Side-chain edits to a minibinder against a Streptomyces anti-sigma factor antagonist

The target is an anti-sigma factor antagonist from Streptomyces.

Target sequence: MLRAHVRHADTAVVRLPTEVDYGNAPDIGARCEDLIKEGCGTLVLDASEVQYLDSSGVSMIITLSRALDHHAGTLRLAALSDHYQQVWRLLGLDTLLPVVPTVHAALDGRVTGTCADTADSLDHA

Starting minibinder sequence: SEAREAFRIYINVADDLVETGVPEEEKEDFPRSVKRISKMNPAQMLRSAREVKAEALRNAAARQ

Here is the predicted structure of the unmutated complex.
């Protein structure tokens, strides 16, 4: 079971469990969709504890990305392991689903993210 | 379902490519095929996933 912690009305951080698979992805997805309905403009999935991510987990994340796009929001994956970052790149998901190295970086970008793109994050780099 | 099976195949192939450390050229074909997932129906996803797996297997055999 995952925990959600909303830092601001605009941004929510959800910590993913060690394993994200067919057994828990529907529940995680449902909880995240509730946050979107509550007005979350940016959803950060904290993947720092994730050691296993199967097709159900990937499908859930893609579905959340589409839901956020529909609401003009953004999904970010934070602290994804090196292994899954490479998998993410191979799946072509890194351009569709913004990935950041840490939750802190995702939250720090919230202050300057009004410019939208990381390429435009300007003075904070 | 077909979408779930497609993603299972995609992830398994991607995991193997990362673990093996294959050449960049082998990995570039994979992303092109997968970038269209968001526009595919489940049957198209499954067909695409199977083609990606078959190509990966052929490439693995050629590396011997």
């Amino acid at each position: 079971m995952l925990r959600a912690h909303v830092r601001h009305a605009d941004t929510a951080v959800v910590r993913l469990p060690t394993e994200v698979d067919y057994g828990n992805a529907p529940d995680i997805g449902a909880r995240c969709e509730d946050l979107i309905k509550e007005g979350c403009g940016t959803l950060v999935l904290d993947a720092s504890e994730v050691q296993y991510l199967d097709s159900s987990g990937v499908s859930m994340i893609i579905t959340l990305s589409r839901a956020l796009d529909h609401h003009a929001g953004t999904l970010r994956l934070a602290a994804l392991s090196d292994h899954y970052q490479q998998v993410w790149r191979l799946l072509g998901l890194d351009t569709l689903l913004p990935v950041v190295p840490t939750v802190h970086a995702a939250l720090d970008g919230r202050v300057t993210g009004t410019c939208a793109d990381t390429a435009d994050s300007l003075d904070h780099a | 379902s077909e979408a779930r099976e497609a993603f299972r195949i995609y992830i398994n192939v991607a995991d193997d490519l990362v673990e093996t450390g294959v050449p960049e050229e082998e990995k570039e074909d994979f992303p092109r095929s997968v970038k269209r997932i968001s526009k595919m129906n489940p049957a198209q996803m499954l067909r695409s996933a199977r083609e990606v797996k078959a190509e990966a297997l052929r490439n693995a055999a050629a590396r011997q």

Every structure and outcome described here is a computational prediction, not a measurement.

The first step edits Lys27 to Leu in the binder's second helix, and the variant ranks worse than the start. Lys27 rests against the target's Leu90, so leucine might seem a natural partner, yet the edited binder cannot be placed on the target with confidence. The start remains the running best.

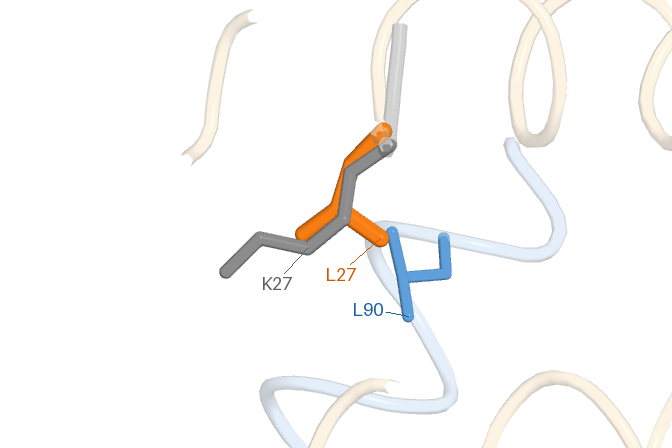
Lys27 to Leu beside target Leu90, with the old side chain in gray, the new one in orange and the target in blue. Throughout, dashed lines are the polar contacts of just the one model drawn; only those that persist from model to model count as bonds in the text.

Editing Ile11 to Asp, in the binder's first helix, gives a poorer predicted binder. The isoleucine lies against the target's Ser55, Val58 and Leu91, whereas aspartate yields no reliable arrangement of the complex. Burying a carboxylate on this largely nonpolar patch probably strips away its water with little in return.

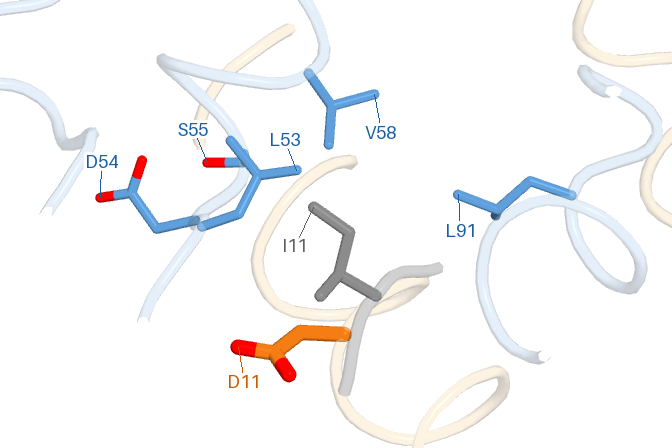
Ile11 to Asp, with target Leu53, Asp54, Ser55, Val58 and Leu91.

For Phe7 to Gly, a turn earlier in the same helix, the predicted effect is negative. The ring touches the target's Ile62, and without it the binder's placement is uncertain. Glycine both removes hydrophobic surface and tends to loosen a helix, and either could matter.

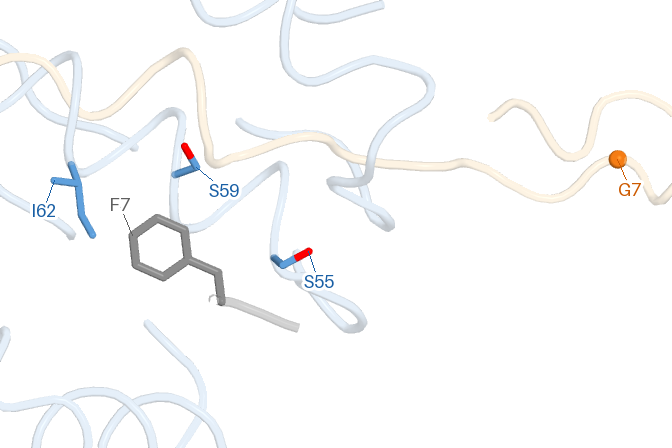
Phe7 to Gly, with target Ser55, Ser59 and Ile62.

Arg4 to Glu, near the binder's amino terminus, ranks about the same as the running best and is not kept. Neither side chain keeps a steady hold on the target, which may be why reversing the charge matters so little.

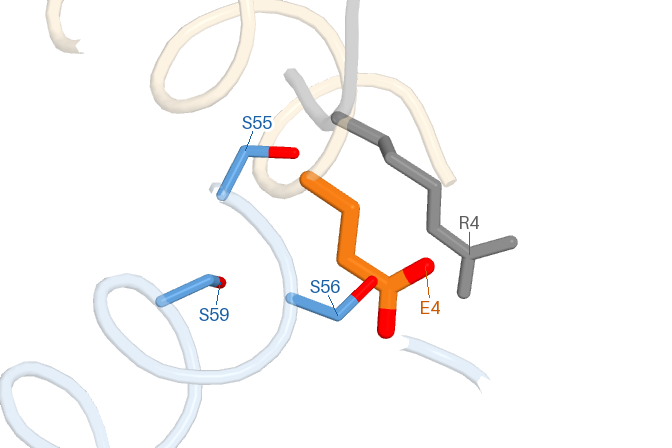
Arg4 to Glu, with target Ser55, Ser56 and Ser59.

The next step takes the binder's Ile11 to Lys, and the design ranks worse. Isoleucine's contacts with the target's Ser55, Val58 and Leu91 give way to an ill-defined complex. Since aspartate also ranks worse here, the patch seems to disfavor a charge of either sign.

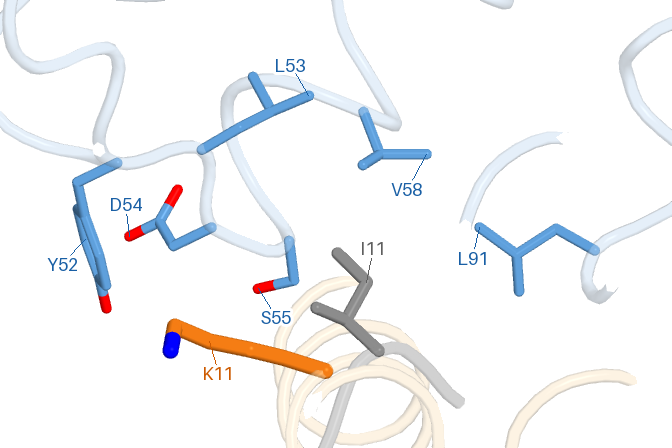
Ile11 to Lys, with target residues including Asp54, Ser55, Val58 and Leu91.

Ala14 to Gly, further along the binder's first helix, has a negative predicted effect. Alanine's methyl group meets the target's Leu90, while the glycine variant finds no convincing position. Even so small a side chain may fill useful space, and alanine also favors a helix much more than glycine does.

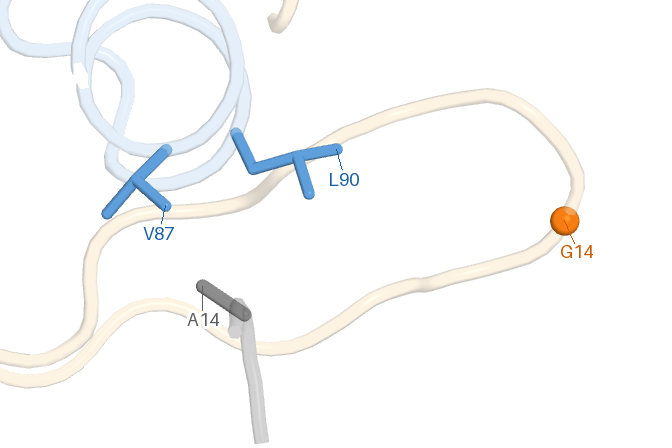
Ala14 to Gly, with target Val87 and Leu90.

With Ala14 to Glu, the design is a poorer predicted binder. The methyl group against the target's Leu90 becomes a longer, charged side chain, and the modelled complex is no longer trustworthy. Size and charge could both be unwelcome next to that leucine.

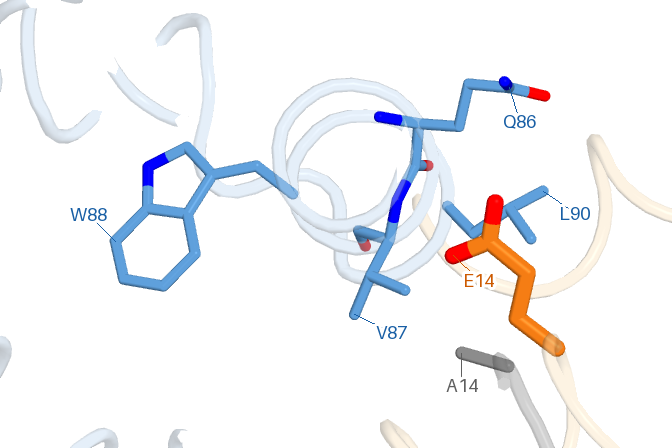
Ala14 to Glu, with target Gln86, Val87, Trp88 and Leu90.

Back in the binder's second helix, Lys27 to Phe ranks worse. Lysine leans on the target's Leu90, but phenylalanine, like leucine before it, leaves the docking unresolved. One reading is that this position suits a flexible chain that offers carbon atoms for packing while keeping a charged tip in water.

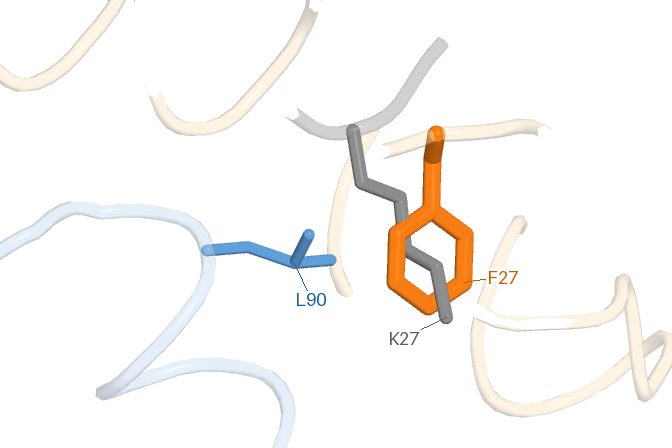
Lys27 to Phe, with target Leu90.

The predicted effect of Phe30 to Met, in the same helix, is negative. Phe30 sits against the target's Leu90 and Leu91, and the methionine variant has no dependable placement. Methionine is also hydrophobic, so the breadth and rigidity of the ring may be what counts. The running best is still the starting design.

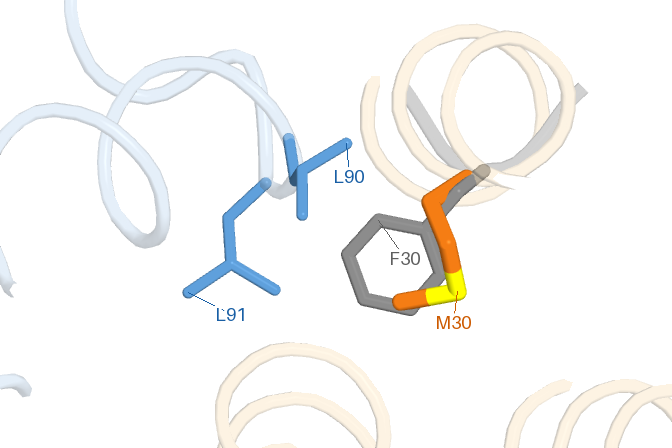
Phe30 to Met, with target Leu90 and Leu91.

Editing Ile11 to Phe in the binder's first helix gives a far better predicted binder. Phenylalanine keeps isoleucine's contacts with the target's Ser55, Val58 and Leu91 and also reaches Leu53, Asp54 and Val87. Nearby, the binder's Phe7 now meets target Val58, and the binder's Arg8 meets target Ser55. The patch that disfavors aspartate and lysine apparently has room for more nonpolar bulk than isoleucine supplies, and a broad ring can span it from the target's loop to its helical residues. This variant becomes the running best, and Phe11 is carried forward.

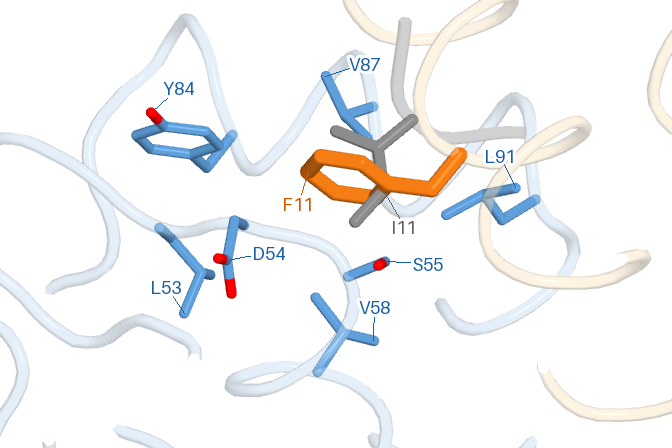
Ile11 to Phe, with target Leu53, Asp54, Ser55, Val58, Tyr84, Val87 and Leu91.

On this background, Arg8 to Thr in the binder's first helix has an essentially neutral predicted effect. Both side chains touch the target's Ser55, and threonine adds a hydrogen bond to it, but the binder's Phe11 loses touch with target Leu53. The gain and loss may offset each other. Arg8 stays.

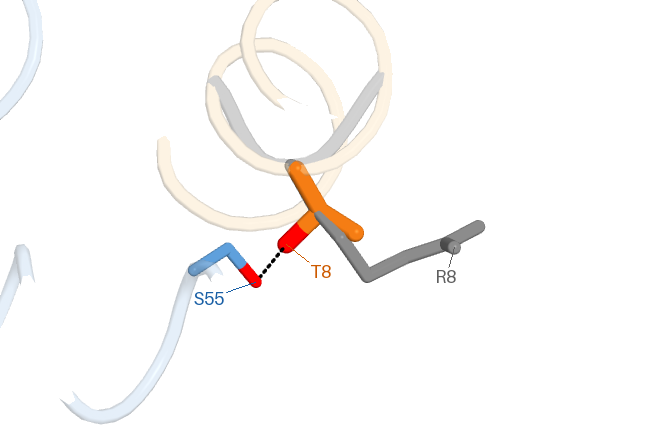
Arg8 to Thr, with target Ser55.

Taking the binder's Ala14 to Thr makes the design rank far worse. In the running best, alanine is tucked against the target's Leu90 and Leu91, while threonine gives no credible complex. Its branched, polar side chain may crowd a close fit, and it is also less suited to a helix.

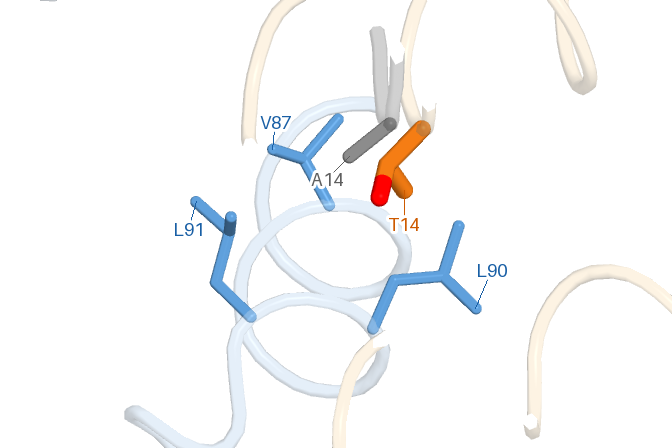
Ala14 to Thr, with target Val87, Leu90 and Leu91.

Met45 to Lys, in the binder's third helix, ranks better. Neither residue makes a lasting contact with the target. Elsewhere, the binder's Glu24 gains a salt bridge to target Arg89, and the binder's Phe30 loses its contact with target Leu91. The effect seems indirect, perhaps through surface charge or a shift in how the helices sit, and the contacts do not show its cause. Lys45 joins Phe11 in the running best.

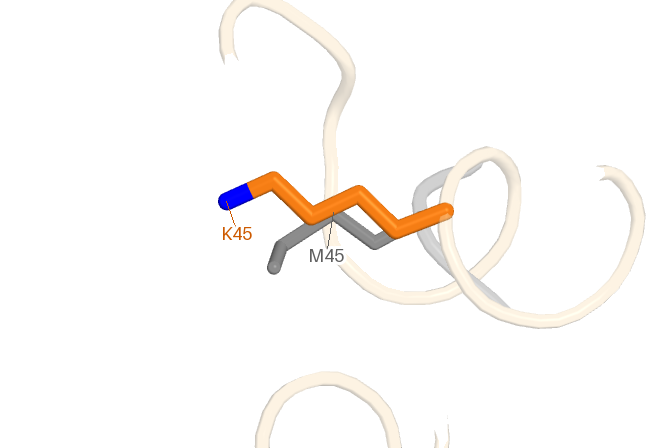
Met45 to Lys, with no target residue close enough to be drawn.

The step from Lys27 to Val in the binder's second helix produces a far poorer predicted binder. Valine still touches the target's Leu90, but the binder's Pro31 no longer does, and the binder's Phe7 loses a contact it has with target Leu91 in the running best. Keeping the local contact is evidently not enough. Leucine, phenylalanine and valine all rank below lysine, which suggests that its flexibility or polar end matters.

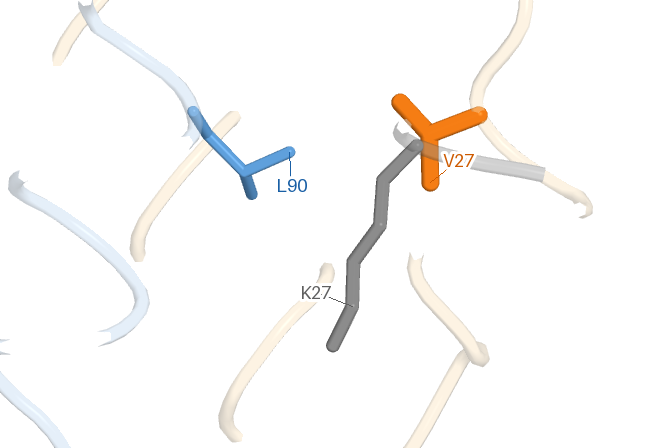
Lys27 to Val, with target Leu90.

For Glu24 to Ala, also in the binder's second helix, the predicted effect is negative. The salt bridge to the target's Arg89 disappears, and alanine makes no consistent contact in its place. The binder's Phe30 regains target Leu91, apparently without making up the loss. This supports a real contribution from the charge pair in the model, and Glu24 stays.

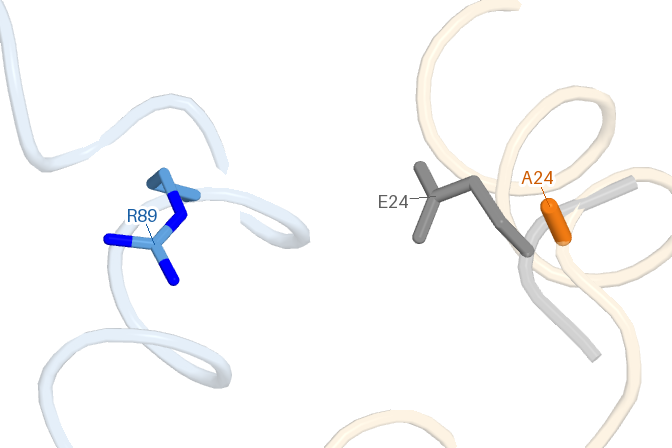
Glu24 to Ala, with target Arg89.

Ala14 to Trp in the binder's first helix ranks far worse. A bulky indole replaces the methyl group that fits against the target's Leu90 and Leu91, and the binder can no longer be positioned reliably. Together with glycine, glutamate and threonine, this points to a tight spot that favors a small, nonpolar, helix-forming residue.

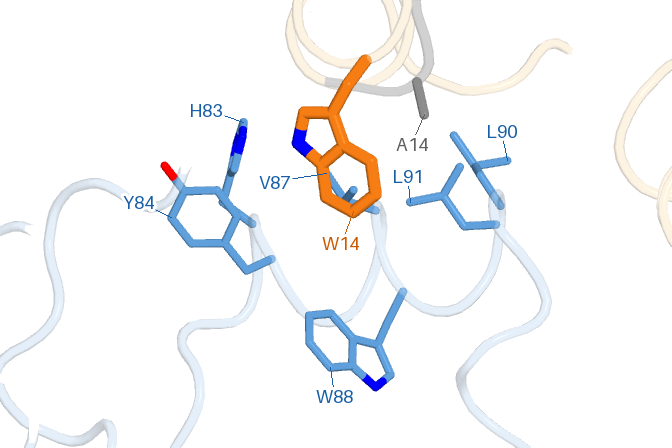
Ala14 to Trp, with target His83, Tyr84, Val87, Trp88, Leu90 and Leu91.

Editing Tyr10 to Leu in the binder's first helix has a positive predicted effect. Both side chains only graze the target's Leu91, so the contacts do not explain the gain. Leucine may steady the helix that carries Phe7, Phe11 and Ala14. The edit is kept in the running best.

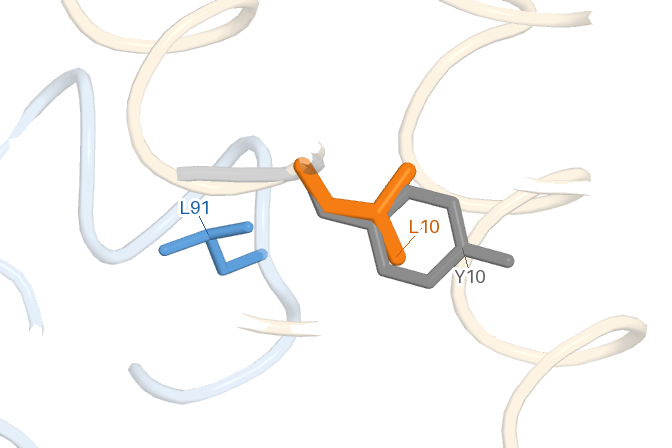
Tyr10 to Leu, with target Leu91.

The best design overall combines Tyr10 to Leu, Ile11 to Phe and Met45 to Lys. It ranks far better than the start, and its interface is predicted with confidence.

Final sequence: SEAREAFRILFNVADDLVETGVPEEEKEDFPRSVKRISKMNPAQKLRSAREVKAEALRNAAARQ

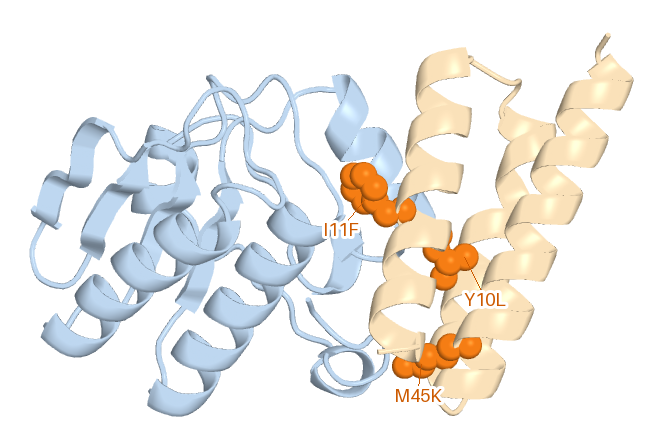
The final complex, with the target in pale blue, the binder in pale orange and the side chains that differ from the start as orange spheres.

The predictions favor a binder that covers the target's nonpolar surface around Val58, Val87, Leu90 and Leu91 with side chains of fitting size. On the binder's first helix, that means phenylalanine at positions 7 and 11 and alanine at 14. On the second, it means phenylalanine at 30 and lysine at 27 against target Leu90, even though that lysine lies near the like-charged target Arg89. The binder's Arg8, Val18, Pro31 and Val34 add further packing, though threonine serves about as well at 8 and the others are untested.

Among polar contacts, the predictions favor the binder's Glu24 paired with target Arg89, and they also show a hydrogen bond from the binder's Asp15 to target His83. Leucine at binder position 10 and lysine at 45 are favored with little or no direct contact. The edits to avoid in the binder are a charge at 11, glycine at 7 or 14, larger residues at 14, hydrophobic replacements at 27, methionine at 30 and removal of the acid at 24.